Our target was a dienelactone hydrolase domain-containing protein from unclassified Rhodospirillaceae.

The target sequence: MTFMLQHIEVDHGKFILAKISITAVADSPTAIILPGKPVEDGSVTSLAEMLIDHGFACCLPSTKVEVQEAKKHPSRNINRPNNSWELNELDQAMRFIRSTPGSNGKVAVIGFGHGGQQAYLAACRLKPDAAIIYHGTHIDDFLEEGRHIDCETVFHLGNDDPYMTDEADRKIHAALIGKFNIAIYKYHAGDAFTNEDDPVNYVREAALLAHTRTLDVLCKLK

The starting design, a 65-residue minibinder: EKIIKSPYTAYKSQDFQKAFFHIAQLKVGGKSNEEIKKIIRKRWGKKLSEDDFELIMELVDEPLA

Co-folded model of the target and the binder:
């Protein structure tokens, strides 16, 4: 995989860092992939590779900057994950991506864990062309905003996820059931079931099925 | 995984950064430097300042870092 390290301006003189895949495929949709941990893991890496192989561009938050660059732009909150964005920063990344050379103007937001919460809130507030939530944390705190979701939105939830209590699951289904643009899939798996670097929680069959369902949604953006 | 960096991205306009991204795409896609210059001039020539356009055209001749 080949990426370009990109500075995206979010305010005058302030920027975030992204890495955006470089491909020869013209007029491609772009998937923004929001990690659940400060460091990219097997979930993020395997999904990005699969999407690139299927003709998508991928955009990921990055904090791999030279120390000199980081010191020049200290506006970032040092108490958050090194590779996370605020929602207004995500909005600016989406705007940049829609006009990037080789883009077809379509942007999907995909997220794992905390990144799943960000993907859900993006679907509510930022009008992506699709949203995919893997294990999203604290989604049940924002369910009223779900009425604003206009794009095709998919949830991949583990039955054994310690953060997805029976109560949280019922609230999510109750709030979102009947919206034809929202699909909620459940798997016999815990949290992080897509993380190939986590042999305790990785469930190969569930991961493959979830990724296939993700592809079915994203391919409509081509 | 390969990461390409622009030497100027942090302090240049978003149009300059997109133009450099476009150069990188075209090089990865196997275009010659002369083909790239024609494409970049057509798409970015009116969007960049004279100084920035001259620099972006010089960067076409540079290998990707």
């Amino acid at each position: 995989m080949t990426f370009m390290l990109q500075h995206i301006e979010v305010d005058h003189g302030k920027f975030i860092l992204a890495k955006i895949s470089i491909t020869a495929v013209a007029d491609s949709p772009t998937a923004i992939i929001l990690p659940g941990k400060p460091v990219e893991d097997g979930s993020v890496t395997s999904l990005a590779e699969m999407l690139i192989d299927h003709g998508f561009a991928c955009c990921l938050p990055s904090t791999k900057v030279e120390v000199q660059e980081a010191k020049k732009h200290p506006s970032r909150n040092i108490n958050r994950p090194n590779n996370s964005w605020e929602l207004n920063e995500l909005d600016q990344a989406m705007r940049f991506i829609r006009s990037t050379p080789g883009s077809n103007g379509k942007v999907a937001v995909i997220g794992f864990g905390h990144g799943g919460q960000q993907a859900y809130l993006a679907a509510c507030r930022l009008k992506p062309d699709a949203a995919i939530i893997y294990h999203g944390t604290h989604i049940d705190d924002f369910l009223e905003e779900g009425r604003h979701i206009d794009c095709e939105t998919v949830f991949h939830l583990g039955n054994d996820d310690p953060y997805m209590t029976d109560e949280a699951d019922r609230k999510i289904h109750a709030a979102l059931i009947g919206k034809f643009n929202i699909a909620i899939y459940k798997y016999h798996a815990g949290d992080a079931f897509t993380n190939e670097d986590d042999p305790v929680n990785y469930v190969r069959e569930a991961a493959l099925l979830a990724h296939t369902r993700t592809l079915d949604v994203l391919c409509k953006l081509k | 995984e390969k990461i390409i960096k622009s030497p100027y991205t942090a302090y240049k306009s978003q149009d300059f950064q997109k133009a450099f991204f476009h150069i990188a795409q075209l090089k990865v896609g196997g275009k010659s430097n002369e083909e790239i210059k024609k494409i970049i001039r057509k798409r970015w020539g009116k969007k960049l300042s004279e100084d920035d356009f001259e620099l972006i055209m010089e960067l076409v001749d540079e290998p990707l870092a």

Every structure and every effect on binding described here was computed, and none was measured.

We began with the binder mutation R43L, and the result was predicted to bind about as tightly as the parent sequence, meaning the best design so far. R43, in the binder's second helix, had only grazed target S99 and P101, and leucine made no lasting contact. This position apparently contributed little, and we kept the starting design.

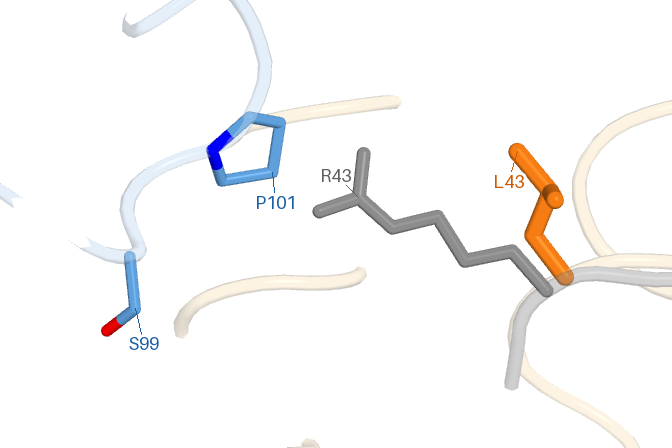
R43L near target S99 and P101, with the old side chain in gray, the new one in orange and target residues in blue. These views use one predicted model apiece and draw its polar contacts as dashes; the text goes by what most predictions agree on, which may be fewer bonds.

In round two, I3Q and K5R together left the binder with about the same predicted potency. Glutamine at position 3, in the binder's first strand, settled against target L5. Arginine in the adjoining loop preserved the lysine's contact with L5 but lay near the target's K64, another positive charge. The effects may have cancelled, or both may have been small. Neither mutation was kept.

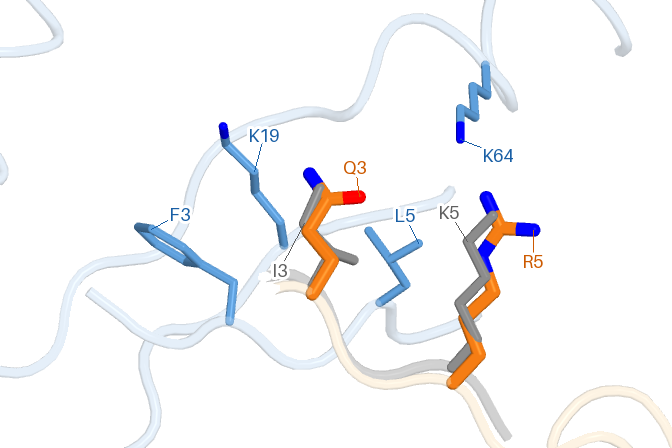
I3Q and K5R with target F3, L5, K19 and K64.

A note on round three, E1Q: predicted binding went up. The binder's first residue had rested on target F3 and formed a salt bridge with target K19, but it also sat near the target's negatively charged E40. Glutamine held on to F3 and hydrogen-bonded to K19. Relief from repulsion may have outweighed the lost salt bridge, at least in this background. E1Q entered the parent sequence.

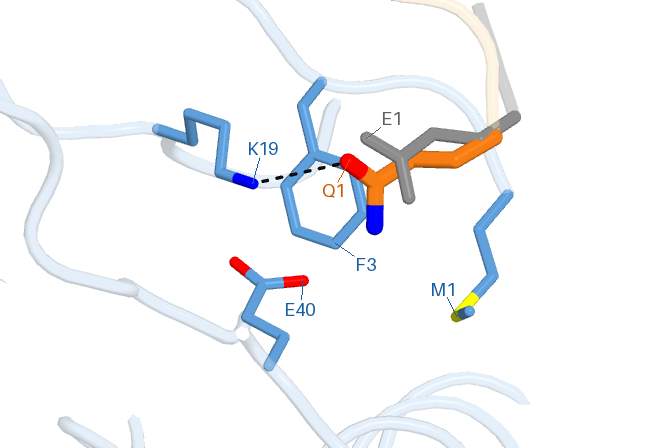
E1Q beside target F3, K19 and E40.

Introducing Q1E and Q17N in round four lowered predicted binding. The restored glutamate only skimmed target M1 and F3. In the binder's first helix, Q17 had leaned against target H7 and hydrogen-bonded to its backbone, whereas the shorter asparagine hardly reached target Q6 and R76. Both sites lost contacts, so we could not assign the drop to either, and the pair was discarded.

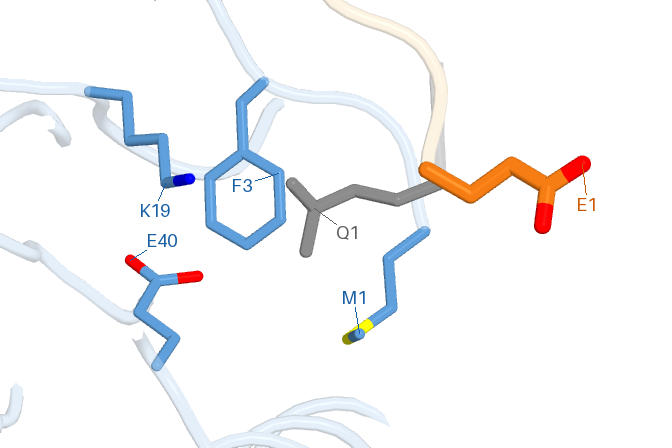
Q1E with target M1, F3, K19 and E40.

When introduced in round five, Q25D severely impaired predicted binding. Q25, in the binder's first helix, had lain against target P101 and hydrogen-bonded to its backbone. Aspartate is shorter, charged and unable to donate that kind of bond, which offered a plausible explanation. The variant could not be placed reliably on the target, however, so its contacts were unknown. We kept Q25.

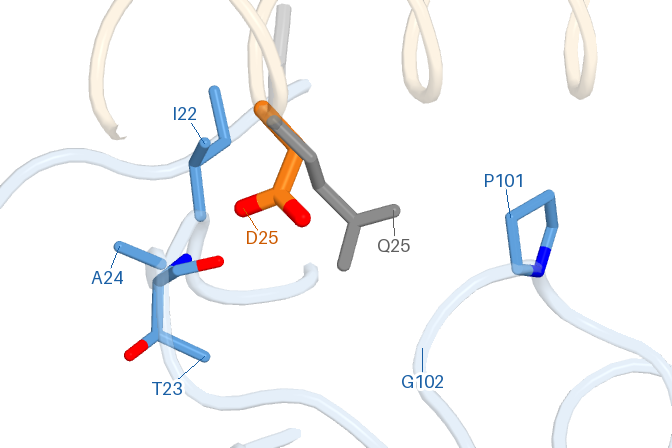
Q25D laid onto the earlier design's pose, near target I22, P101 and G102.

Round six brought F21R, which was predicted to disfavor complex formation. From the binder's first helix, F21 had nestled among target M4, I20, S21, I22 and T100. Arginine retained much of that contact and added hydrogen bonds to T100 and the backbone of I20 and S21. Those bonds apparently could not pay for replacing an aromatic ring with a charge in a largely hydrophobic patch, and F21 stayed.

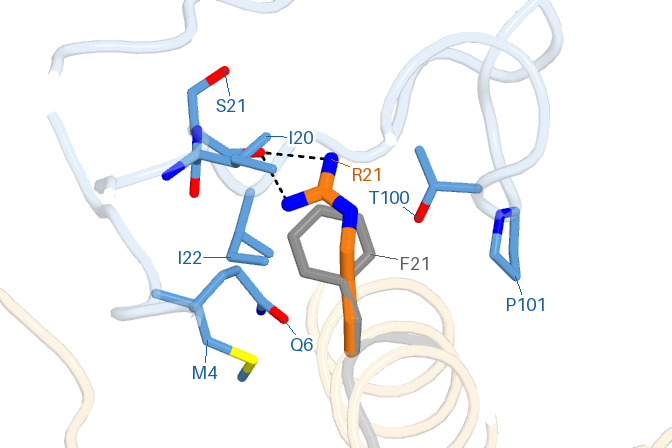
F21R among target M4, I20, S21, I22 and T100.

It was Q17L that we evaluated in round seven, and the modelled binder was looser than the parent sequence. Leucine still touched target H7, but its side chain could not hydrogen-bond to that residue's backbone. This suggested that the glutamine's amide mattered beyond simply filling space, and we retained Q17.

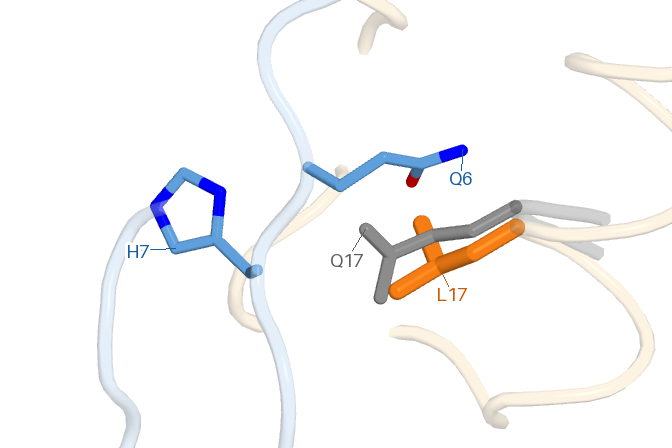
Q17L next to target Q6 and H7.

In round eight, Q1S rendered the binder about equally potent in the prediction. Serine maintained the contact with target F3 and gave up the hydrogen bond to target K19. That bond therefore seemed dispensable, with a small neutral residue serving about as well. The parent sequence was unchanged.

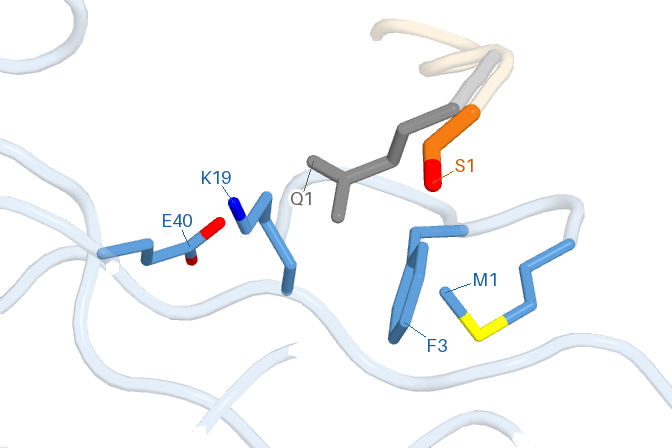
Q1S beside target F3, K19 and E40.

As for I4L in round nine, predicted binding stayed put. I4, in the binder's strand, had paired through backbone hydrogen bonds with target F3 and L5 while its side chain met target T2 and M4. Leucine did all of this and also reached target I22, with no evident benefit. Either hydrophobic side chain seemed to suit the strand pairing, and I4 remained.

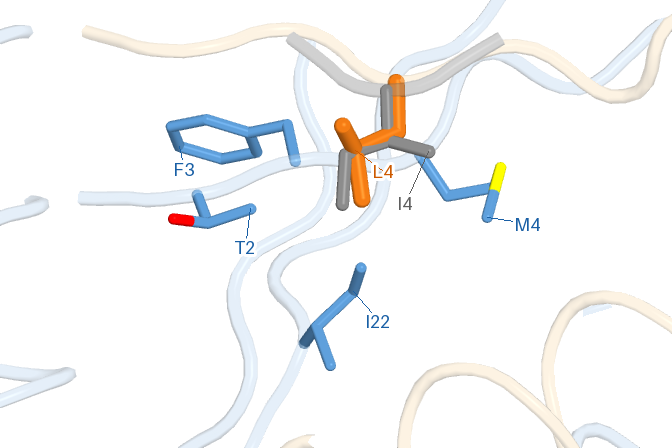
I4L against target T2, F3, M4 and I22.

Introducing Q14M in round ten reduced computed binding. At this position in the binder's first helix, glutamine and methionine both contacted target F96. The difference appeared nearby, where binder Q17 lost its packing and backbone hydrogen bond with target H7 and bonded to target Q6 instead. The long methionine may have disturbed its neighbor, and it was not carried forward.

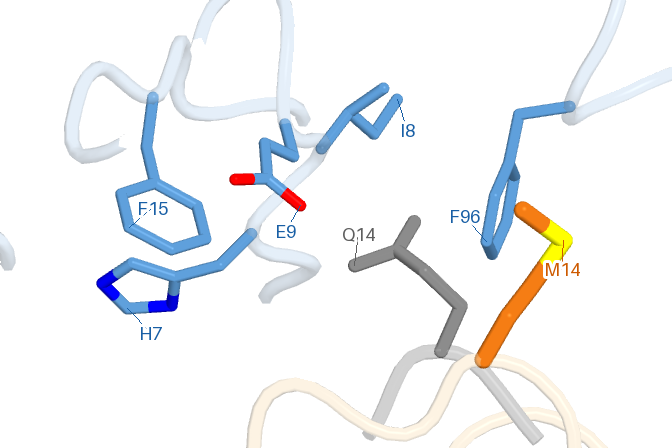
Q14M with target H7, F15 and F96.

Placed at the same site in round eleven, Q14A improved predicted binding. Alanine still touched target F96, and binder Q17 held its contacts. Farther away, binder K5 gained packing and a salt bridge with target E66. Taken with the methionine result, this suggested that a small side chain let the helix sit more comfortably. Q14A joined E1Q in the parent sequence.

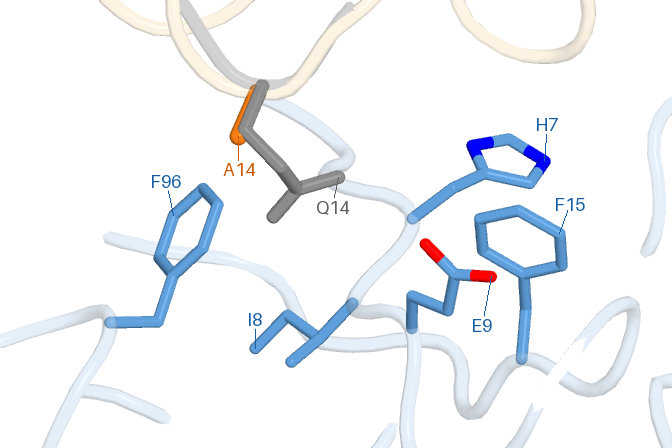
Q14A with target H7, F15 and F96.

Round twelve tried Q1E alone, which likely left complex formation unaffected, according to the prediction. Glutamate stayed on target F3 and regained the salt bridge with target K19, but lay near target E40 and E66, while binder K5 lost its hold on E66. The earlier advantage of glutamine thus did not reappear with A14 present, and the contacts did not explain why. We kept Q1.

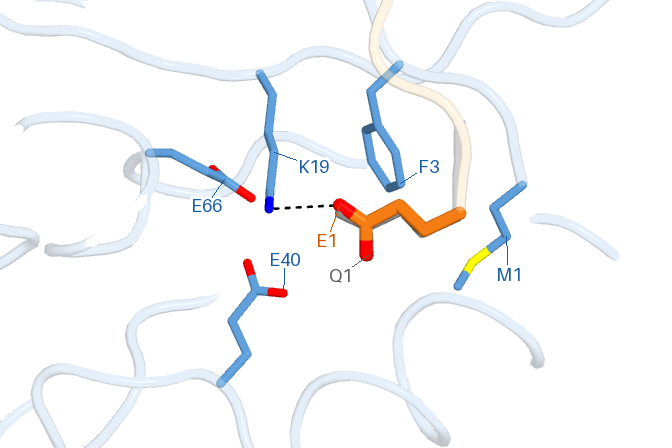
Q1E near target F3, K19, E40 and E66.

Round thirteen was the turn of K5Y, and the resulting binder was predicted to be about as tight as the parent sequence. Tyrosine stayed against target L5 and exchanged the salt bridge to target E66 for contact with target V67 and K71. Elsewhere, binder I3 and K18 gained contacts while binder loop residues 9 to 11 lost some. It looked like an even trade, and K5 remained.

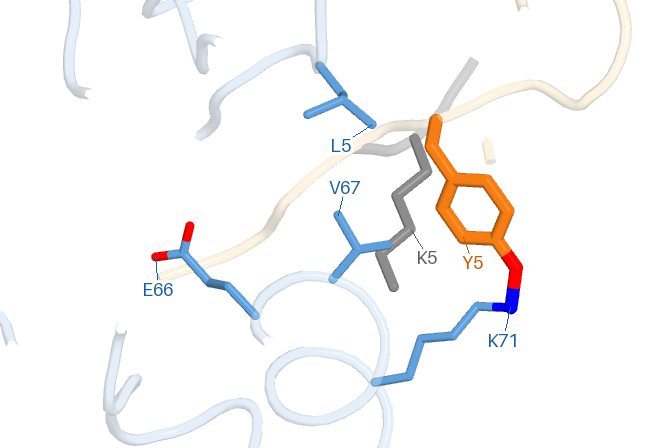
K5Y among target L5, E66, V67 and K71.

K2E, in round fourteen, left expected potency about where it had been. This binder strand residue held target M1 and F3 through backbone hydrogen bonds, which survived the charge reversal, so its side chain probably mattered little. Binder K5 again lost its salt bridge with target E66 at no apparent cost, casting doubt on that bridge's importance. The mutation was not adopted.

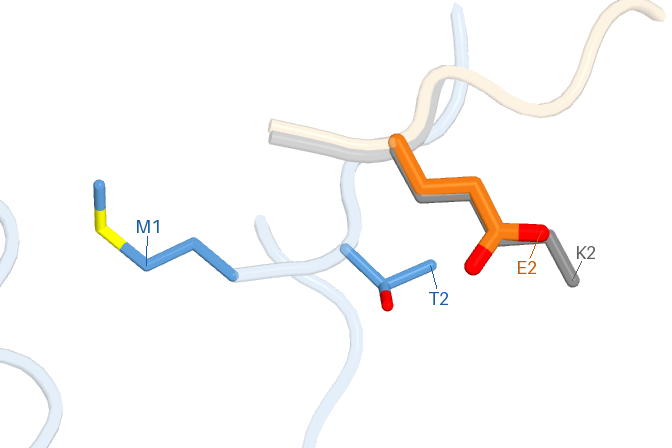
K2E beside target M1 and T2.

On round fifteen, which paired K18H with V28I: predicted binding rose. Both sites lay in the binder's first helix. K18 had contacted target F96, S99 and P101, with a hydrogen bond to S99. Histidine kept those neighbors, hydrogen-bonded to the backbone of F96 and S99, and both touched and bonded to target T100. Isoleucine met target I22 as valine had, and binder Y11 gained contact with target H7 and F15. The compact, polar histidine ring was a tempting explanation, but neither mutation was tested alone. Both entered the parent sequence.

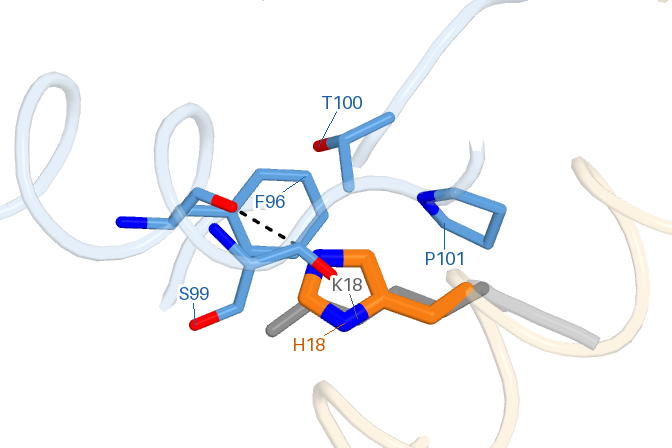
K18H with target F96, S99, T100 and P101.

Introducing Y11S in round sixteen weakened predicted binding. From a binder loop, the tyrosine had spread across target H7, F15, H73 and R76, whereas serine found no stable partner. Binder Q17 also lost contact with target F96, and binder H18 lost its bond to target T100. The large ring probably both covered this surface and steadied the adjacent helix, and we kept it.

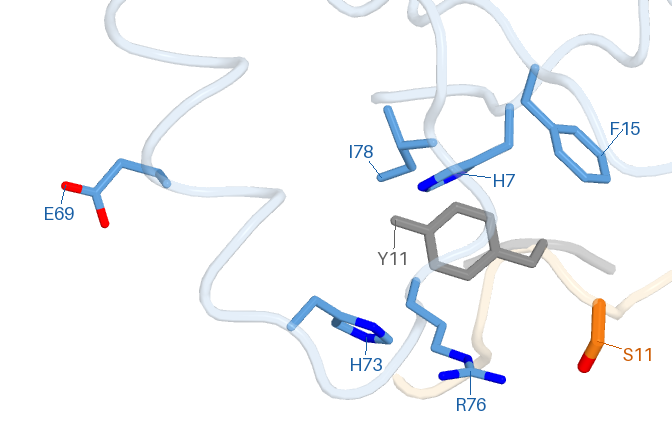
Y11S among target H7, F15, H73 and R76.

When introduced together in round seventeen, Q1E and K12L impaired modelled binding. Glutamate again formed a salt bridge with target K19 close to target E40. In the binder's loop, K12 had only brushed target F15, while leucine pressed against both F15 and H7. Meanwhile, binder Y11 lost target H7 and H73. Since Q1E alone had been neutral in round twelve, leucine may have competed with the tyrosine, though this pair could not establish that. Neither mutation was kept.

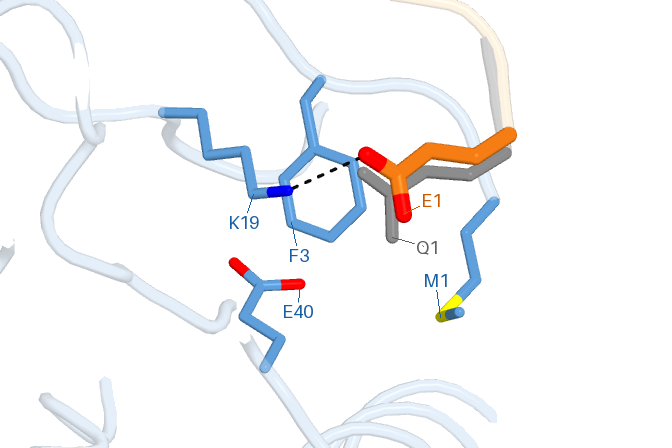
Q1E alongside target M1, F3, K19 and E40.

The best design overall was therefore the one from round fifteen, carrying E1Q, Q14A, K18H and V28I. It was predicted to bind far better than the starting design, and its interface was modelled with confidence.

Its sequence: QKIIKSPYTAYKSADFQHAFFHIAQLKIGGKSNEEIKKIIRKRWGKKLSEDDFELIMELVDEPLA

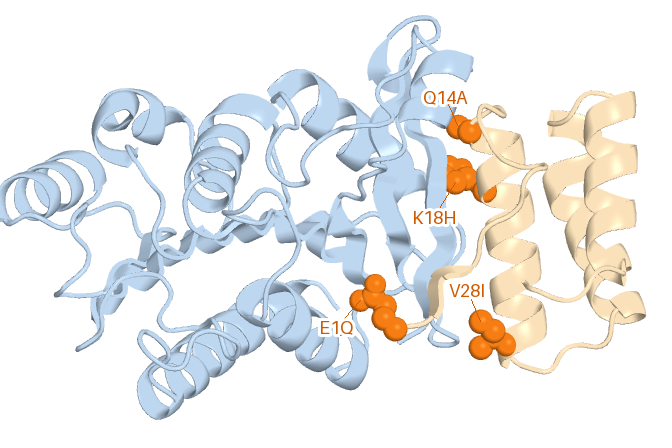
The whole final complex, with the target in pale blue, the binder in pale orange and the side chains changed by E1Q, Q14A, K18H and V28I as orange spheres.

So what did this target want from a binder? The predictions favored a short strand whose backbone, at positions 2 and 4, paired with target M1, F3 and L5, with isoleucine or leucine at position 4. They favored aromatic rings at binder position 11, against target H7 and F15, and at position 21, in the hydrophobic patch of target M4, I20 and I22. Along the binder's helix, they preferred a small residue at 14 and glutamines at 17 and 25, able to bond to the target backbone at H7 and P101. Histidine at 18 and isoleucine at 28 were favored as a pair. A neutral residue at binder position 1 helped in one background, while positions 2, 3, 5 and 43 tolerated the changes tried.

The predictions argued against putting a charge at binder position 21, methionine at 14, leucine at 17 or a small residue at 11, and most strongly against aspartate at 25. Extra contacts often brought no predicted gain, particularly when they came at the expense of an aromatic contact or a hydrogen bond to the target's backbone.